The target, the B30.2/SPRY domain of mouse TRIM60: LSLPAQYSGLSRIIKQFQADVTFDRDTAHPQLVISEDRKSVFYKEAWPCVCASPQKFHLWPALLGCKGFDSGRQYWEVKVGDKPRWTLGVCQAHFSGDWSNQSSGFWAIGRYAENSYVTYGPLRTEFLPVVRPSKVGIFLDYELGELSFYNMNDRSLLYTFRNSFTSTLWPYFYIGTDSESLEILTHPTPD

The starting nanobody, numbered sequentially along its chain: QVQLVESGGGLVQAGGSLRLSCAASGRTFNIYAYAWFRRAPGKEREFVAAIIVRNGSTYYTDSVKGRFTISRDHAKNTVSLQMNSLRPEDTAVYYCAAADERNTHPFGSFSWGQGTRVTVSA

Predicted complex (target, then binder):
């Protein structure tokens, strides 16, 4: 596997399929603070004076993207930095926060401990990246039924889900309870 | 492999109080949060209250704030829900739930109790 071929393919994906993903305030757990441009989010320990609503996460510091996808190919990239816990992926349109009837419509990867990474979907598996990811690229090919995750620190493939998607898929983000932000990167420089 | 057993449900008149208890056993070392959910007849299960194990932070749905208090006894691995000023709309089966810290996605890893029924008469 040569570096130029792998690098060239991912660079083409970024240039051709980059989607404008933004954080959705309406689904966000109340303790999440979202930037004005909706590209950055962090957890604030103090509980805000905000009423709960059916579309918000109430237990998990998580949120969805503003736009769902039901066709085509989309790429987005997330800076996770040194966050001790995070989860990134997609979920189906009827996934409404904290309830489990939607676990079969969820495909994600995450970090749950310093040297422990996990996939979430029909199967839960563990994996360990060679290089710790601080930026994760996510590529959805809806018609092919593939959702791929890339470690953007070394351009390696982290994991690919294969599934016949049948409903709208929403970007999903779990932030954890540390104070470091999670950011959607627009126009990152392919290396 | 955490097991959750609820108790303390029953029939109570509006304005009354009940205290629910949830005993946790098995693999409890990695539990990130405990929560109470409820399901009214003909409705979906809805969030009521949660407590985060690490820092003790508590969260409540708006309809129960000021009336319900979630608490945890670290030594006995029990989680309680004190329900005051009960209303007929609080009638539901109440479920204890636990979220495992080893999963960074909480919804696929909830362990659930069997539930305890609370009926609030007018």
């Amino acid at each position: 596997l040569s570096l130029p071929a792998q690098y060239s393919g991912l660079s083409r994906i970024i240039k051709q399929f980059q989607a404008d993903v933004t954080f959705d305030r309406d689904t966000a757990h109340p303790q999440l603070v979202i930037s004005e441009d909706r590209k950055s989010v962090f957890y604030k320990e103090a509980w805000p004076c905000v009423c709960a609503s059916p579309q918000k996460f109430h237990l998990w510091p998580a949120l969805l993207g503003c736009k769902g996808f039901d066709s085509g190919r989309q790429y987005w990239e997330v800076k996770v930095g040194d966050k001790p816990r995070w989860t990134l992926g997609v979920c189906q349109a009827h996934f409404s926060g904290d309830w489990s009837n939607q676990s079969s419509g969820f495909w994600a990867i995450g970090r749950y401990a310093e040297n422990s990474y996990v996939t979430y979907g029909p199967l839960r598996t563990e994996f360990l990246p060679v290089v710790r990811p601080s930026k994760v690229g996510i590529f959805l090919d809806y018609e092919l039924g593939e959702l791929s995750f890339y470690n953007m620190n070394d351009r390696s493939l982290l994991y690919t889900f294969r599934n016949s998607f049948t409903s709208t898929l929403w970007p999903y983000f779990y932030i954890g309870t540390d104070s470091e932000s999670l950011e959607i990167l627009t126009h990152p420089t392919p290396d | 492999q955490v097991q959750l057993v609820e108790s303390g449900g029953g029939l109570v008149q509006a304005g009354g109080s009940l205290r629910l208890s949830c005993a946790a056993s098995g693999r409890t070392f990695n539990i990130y949060a405990y929560a109470w959910f409820r399901r009214a007849p003909g409705k979906e299960r809805e969030f009521v209250a949660a407590i985060i194990v690490r820092n003790g932070s508590t969260y409540y749905t708006d309809s129960v704030k000021g009336r319900f208090t979630i608490s945890r006894d670290h030594a006995k691995n029990t989680v309680s829900l004190q329900m005051n000023s009960l209303r007929p709309e609080d009638t539901a089966v109440y479920y204890c739930a636990a979220a495992d810290e080893r999963n960074t996605h909480p919804f696929g890893s909830f362990s659930w109790g069997q539930g305890t029924r609370v009926t609030v008469s007018a």

The site was rich in aromatic residues. The binder's CDR3 lay against target Trp60, Phe106, Tyr112, Tyr120 and Tyr174 and formed a salt bridge with Arg85. CDR1 also met Trp60, CDR2 reached Gln31 and Trp47, and the framework touched His58 and Trp99. All structures and binding outcomes here were computed, not measured. Each mutant was built on the best design so far, called the template, and compared with it.

The combined swaps Y59R, R102G, P106E and F107L seemed to disfavor complex formation in the model. The original residues had touched target Trp47, Tyr112, Trp60 and Trp99, respectively, among others. The mutant could not be placed reliably, and no single swap could be blamed. The starting design remained the template.

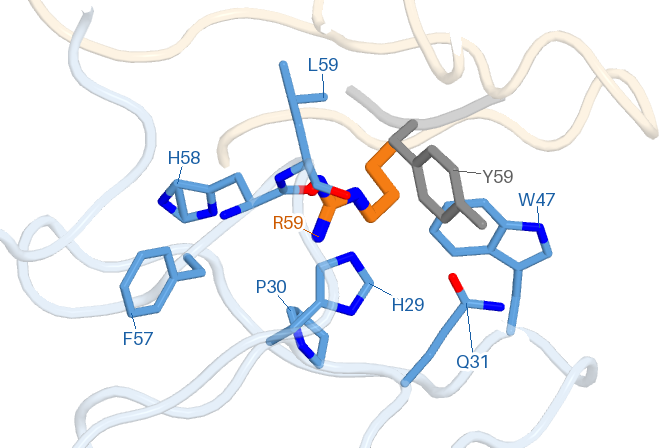
Y59R near target Gln31, Trp47 and His58, with the old side chain gray, the new one orange and target residues blue. These views use one predicted model apiece and draw its polar contacts as dashes; the text counts only contacts that most of the models share.

Together, T104P, H105R, F107K and G108P appeared to improve predicted binding greatly. The binder shifted on the site. Its Thr104 had hydrogen-bonded to target Thr87 and Tyr120, whereas Pro104 nestled among Trp60, Tyr120 and Tyr174 and bonded through its backbone to Tyr172. Binder Arg105 kept the histidine's contact with target Phe106 and added hydrogen bonds to Trp60 and Gly121. Binder Lys107 traded aromatic neighbors for target Asn101, and Pro108 reached target Leu59 and Asp98, where glycine had made no steady contact. The prolines may have stiffened the loop in a fitting shape, though the credit belonged to the whole set. This mutant became the template.

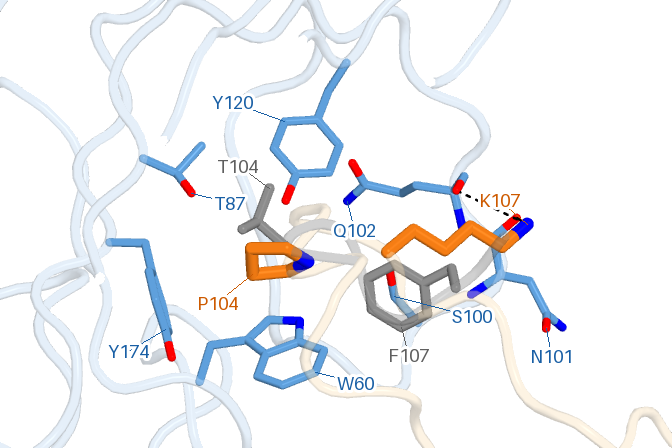
T104P and F107K, with the old binder laid onto the new pose, near target Trp60, Asn101, Tyr120 and Tyr174.

Y32W yielded a binder predicted to grip more firmly than the template. In CDR1, tryptophan kept the tyrosine's hydrogen bond to the target Leu59 backbone and its contacts with Leu59, Trp60 and Pro61. The larger ring also reached target Thr177, probably covering more surface. The swap was carried forward.

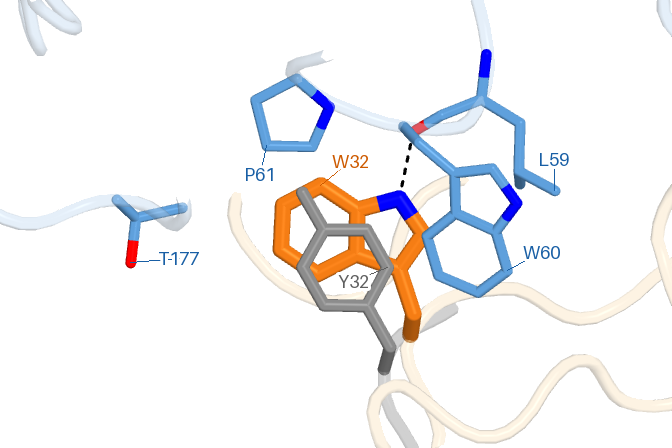
Y32W beside target Leu59, Trp60, Pro61 and Thr177.

The R54F mutant was predicted to bind far less tightly than the template. In CDR2, Arg54 had made a salt bridge with target Glu45 and a hydrogen bond to Thr177. Phenylalanine could supply neither and only grazed target Tyr43.

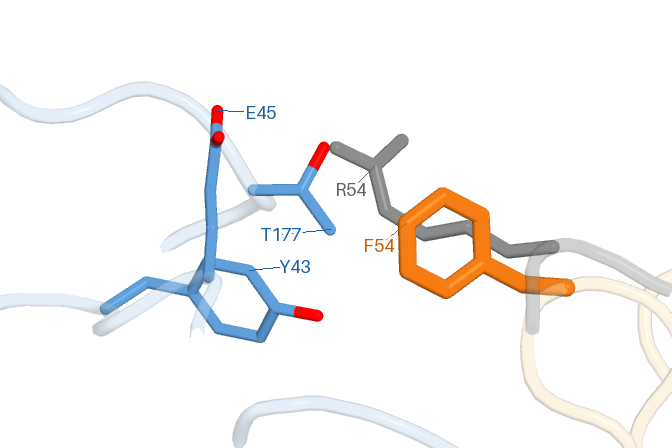
R54F beside target Tyr43, Glu45 and Thr177.

Per the model, P104L probably lowered affinity sharply. Proline had fitted among target Trp60, Tyr120 and Tyr174, and the mutant had no dependable placement. Leucine may have been too bulky or left the loop too flexible.

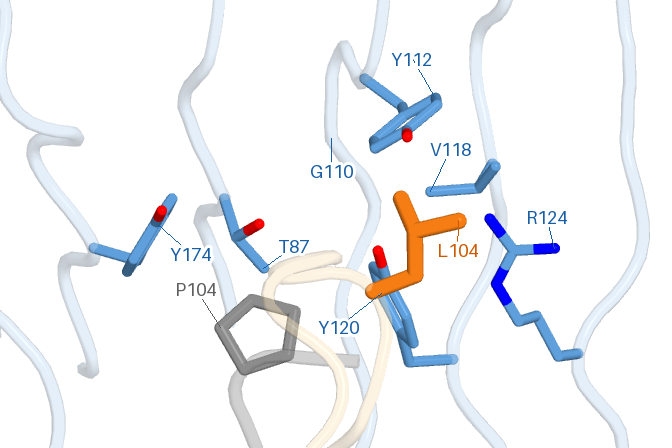
P104L laid onto the earlier pose, near target Thr87, Tyr120 and Tyr174.

For N30Q, A33T, R105K and F110M together, the prediction was a large impairment. Binder Asn30 and Ala33 had only brushed the target, but Arg105 had bonded to target Trp60 and Gly121, and Phe110 had rested against target Trp99 and Asn101. The mutant's position was uncertain, and the four effects could not be separated.

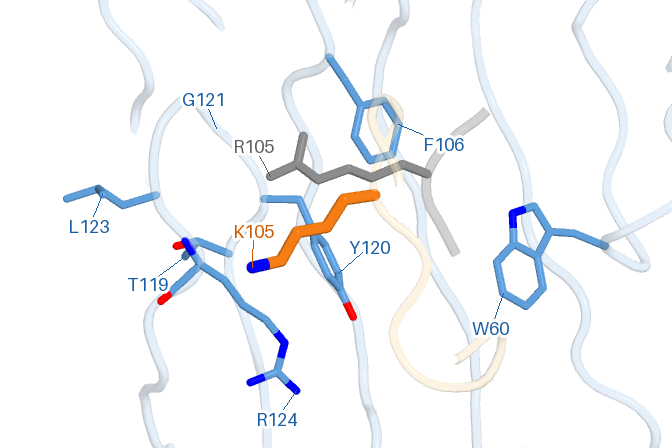
R105K laid onto the earlier pose, near target Trp60, Phe106 and Gly121.

Relative to the template, R102Y seemed to disfavor the modelled complex. Tyrosine kept the contact with target Tyr112 and the backbone hydrogen bond to Arg124, and it also leaned on that arginine. The backbone bond to target Tyr120 disappeared, however, suggesting that the loop sat less well.

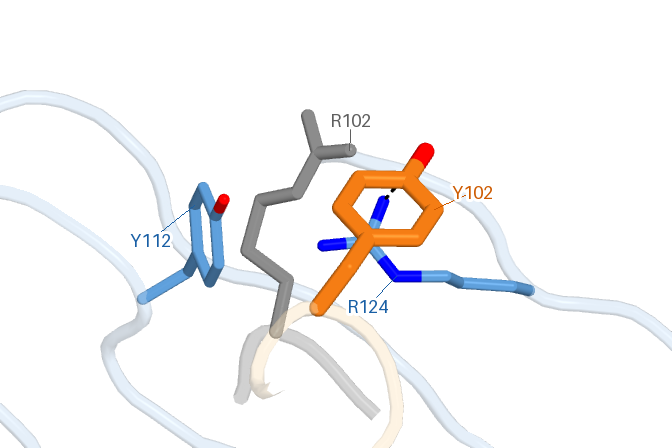
R102Y beside target Tyr112 and Arg124.

R54K, Y59L, D100E and R102L together appeared to impair predicted binding severely. The first three swaps largely preserved their contacts, including the salt bridge to target Glu45. Binder Leu102 lost the backbone bonds to target Tyr120 and Arg124, while binder Ala99 and Pro104 parted from target Trp60. A disturbed CDR3 was a plausible cause, though no swap was tested alone.

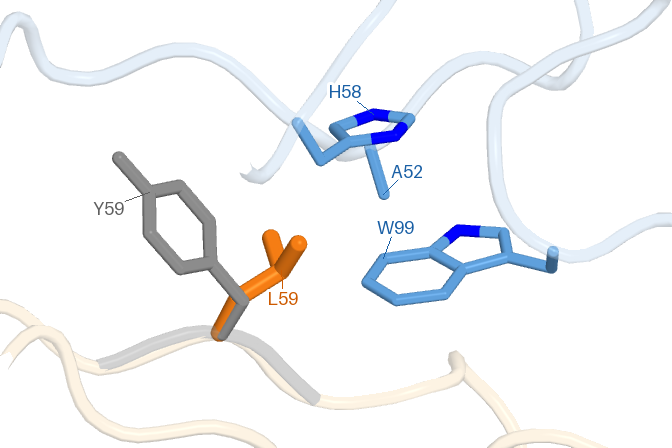
Y59L, with the old binder laid onto the new pose, near target His58 and Trp99.

N30S, N103D, R105N and K107Y yielded a binder expected to grip far less firmly. Binder positions 30 and 103 made little contact before or after, and Tyr107 settled against target Ser104. Binder Asn105 still touched target Phe106 but lacked the arginine's bonds to Trp60 and Gly121, which may have explained part of the drop.

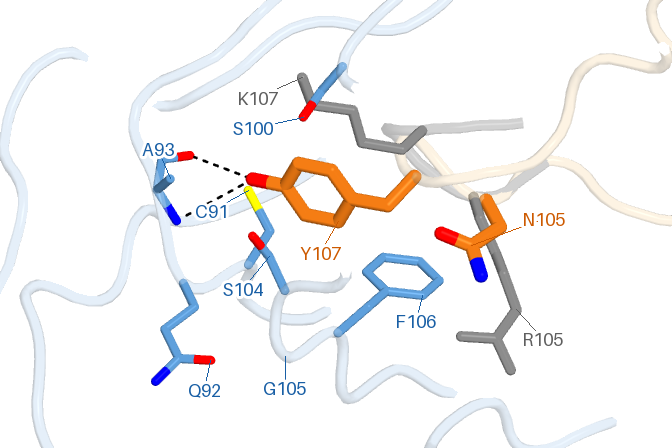
K107Y and R105N near target Cys91, Ser100, Ser104 and Phe106.

The K107L mutant was computed to bind far less tightly. In this template, Lys107 only skimmed a polar target loop that included Ser100 and Gln102, and the mutant could not be placed reliably. Leucine may have suited those surroundings poorly, but such light contacts did not explain so large a loss.

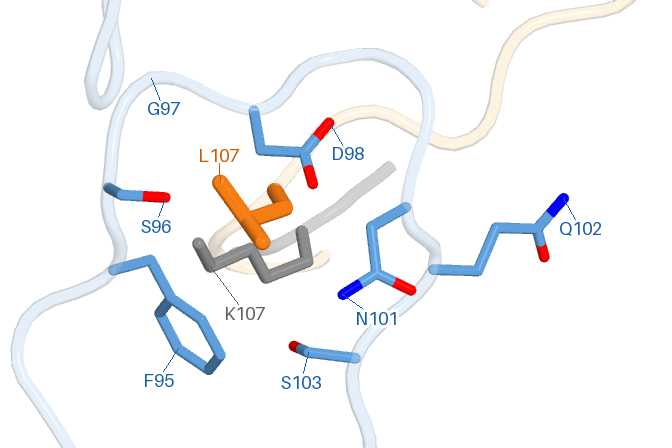
K107L near target Ser96, Gly97, Asn101 and Gln102.

According to the model, A33I probably cut affinity steeply. Binder Ala33, next to Trp32, had just brushed target Leu59. No trustworthy complex emerged with isoleucine, perhaps because a branched side chain lacked room.

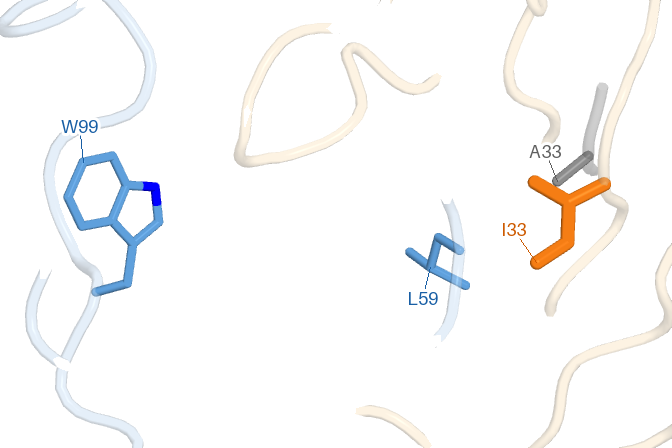
A33I near target Leu59 and Trp99.

For Y59M, the prediction was a probable improvement. This CDR2 residue lay against target His58 and Trp99 both before and after, so its own contacts did not explain the gain. Flexible methionine may have let the binder settle, since its Arg105 gained contact with target Tyr120 and its Lys107 bonded to the target Asn101 backbone. This mutant became the template.

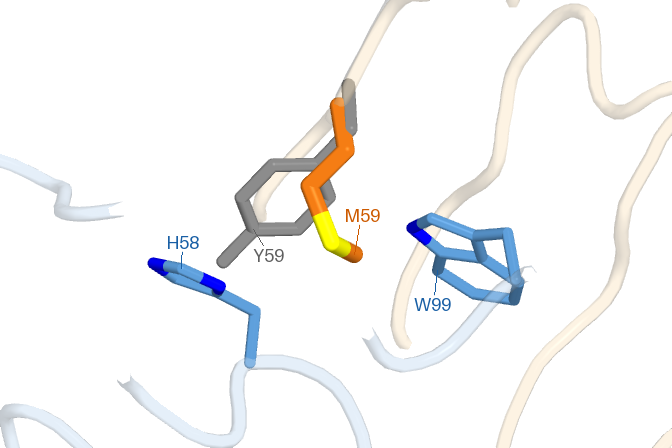
Y59M beside target His58 and Trp99.

Against the new template, N103M seemed to disfavor the modelled complex strongly. Asparagine had hardly touched target Trp60 and Tyr120. Methionine reached target Arg124, while binder Arg105 lost its contact with Tyr120. These modest changes left the size of the loss unexplained.

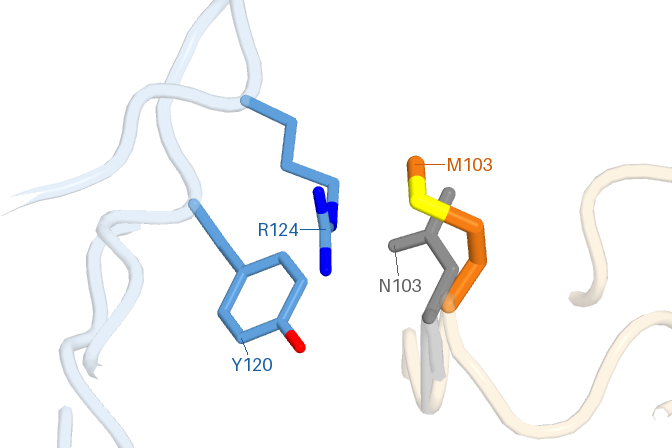
N103M beside target Tyr120 and Arg124.

S57E appeared to have essentially no effect on predicted binding. Either side chain rested against target Trp47. A few contacts elsewhere lapsed at no evident cost, including the bond from binder Asn55 to target Gln31. The template kept its serine.

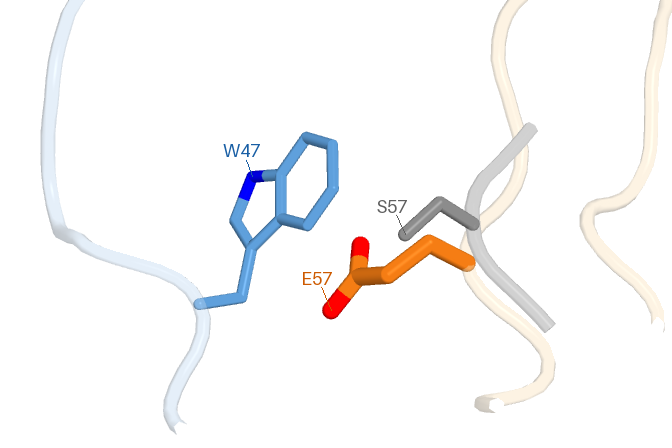
S57E beside target Trp47.

W32Y yielded a binder predicted to grip less firmly. The restored tyrosine held on to target Leu59, Trp60 and Pro61 but fell short of Thr177. This mirrored the earlier swap and supported the idea that tryptophan's extra reach mattered.

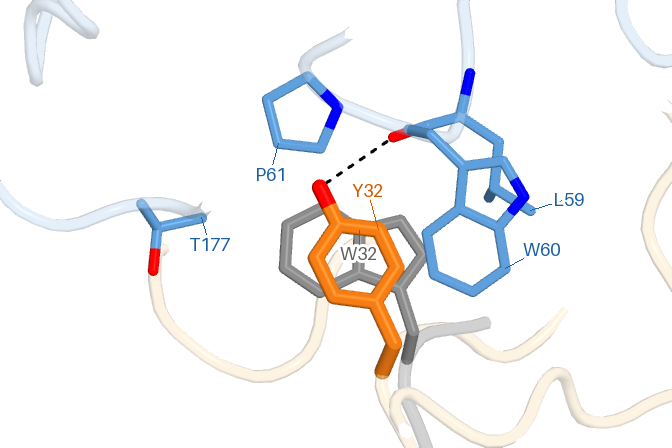
W32Y beside target Leu59, Trp60, Pro61 and Thr177.

R54F, made on the current template, was again predicted to bind far less tightly. This time the ring lay properly against target Tyr43 and Thr177, yet that apparently could not replace the salt bridge to Glu45 and the hydrogen bond to Thr177.

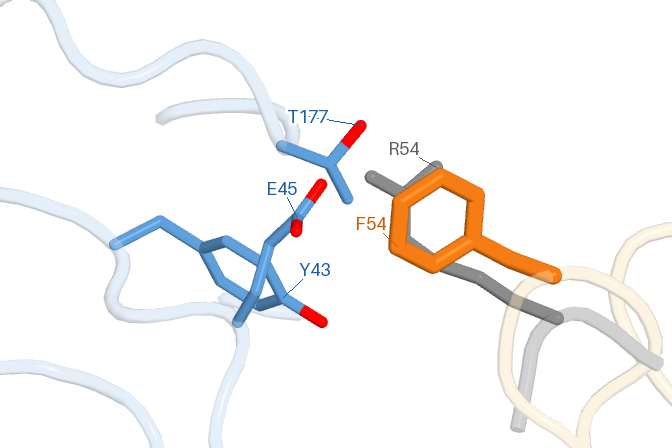
R54F beside target Tyr43, Glu45 and Thr177.

Per the model, E101L probably lowered affinity by a wide margin. In CDR3, Glu101 had paired with target Arg85. Leucine touched both Arg85 and Trp60 but offered no opposing charge, so nonpolar contact again seemed a poor trade for a salt bridge.

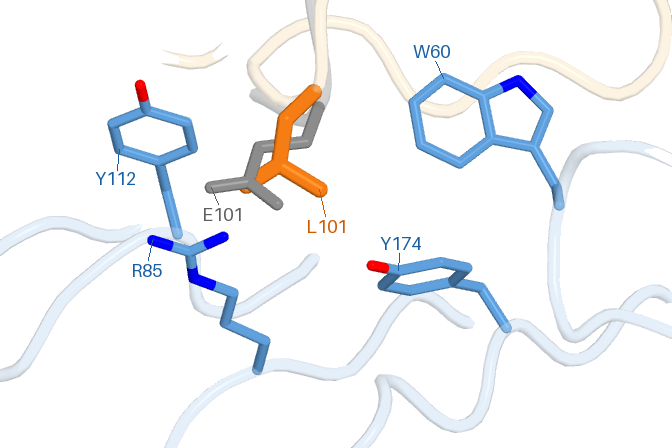
E101L near target Trp60, Arg85, Tyr112 and Tyr174.

For R105N alone, the prediction was a probable impairment. Asparagine retained the backbone bond to target Trp60 and the contact with Phe106. It lost target Tyr120 and the bond to the Gly121 backbone, presumably because it was too short.

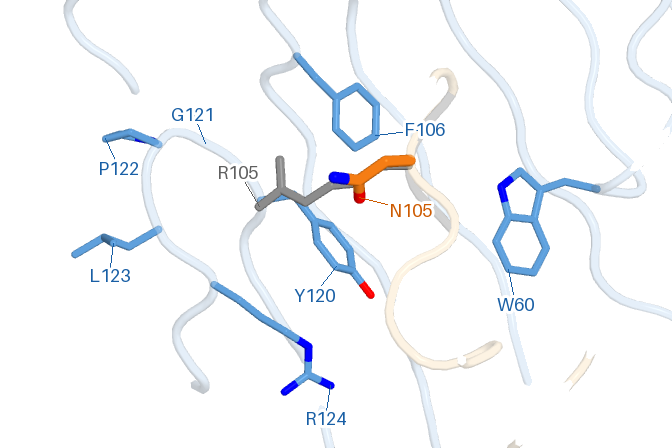
R105N near target Trp60, Phe106, Tyr120 and Gly121.

The best design overall carried Y32W, Y59M, T104P, H105R, F107K and G108P. It was predicted to bind far better than the start, with a confidently modelled interface.

Its sequence: QVQLVESGGGLVQAGGSLRLSCAASGRTFNIWAYAWFRRAPGKEREFVAAIIVRNGSTMYTDSVKGRFTISRDHAKNTVSLQMNSLRPEDTAVYYCAAADERNPRPKPSFSWGQGTRVTVSA

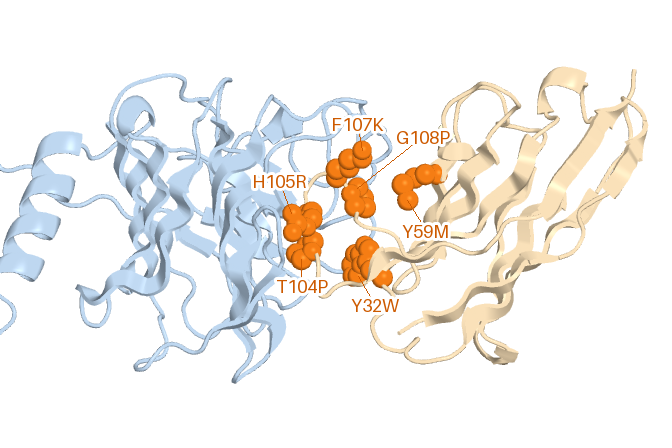
The final complex, with the target pale blue, the binder pale orange and side chains that differ from the start as orange spheres.

The predictions favored a binder whose CDR3 fitted closely against the target's aromatic surface. That meant a compact proline at 104 among target Trp60, Tyr120 and Tyr174, and a long arginine at 105 reaching Phe106 and Gly121. Binder Arg102 and Lys107 were preferred to the hydrophobic or aromatic replacements tried, while Pro108 was never tested alone. Outside CDR3, the predictions favored a broad tryptophan at 32 spanning target Leu59 and Thr177, and a flexible methionine at 59 against His58 and Trp99. They also favored two charge pairs, binder Arg54 with target Glu45 and binder Glu101 with target Arg85.

Binder position 57 tolerated glutamate. The predictions argued against replacing either salt bridge with a hydrophobic contact, shortening binder Arg105, or putting large hydrophobic side chains at 33, 103 and 107, where light contact with the target did not mean freedom to change.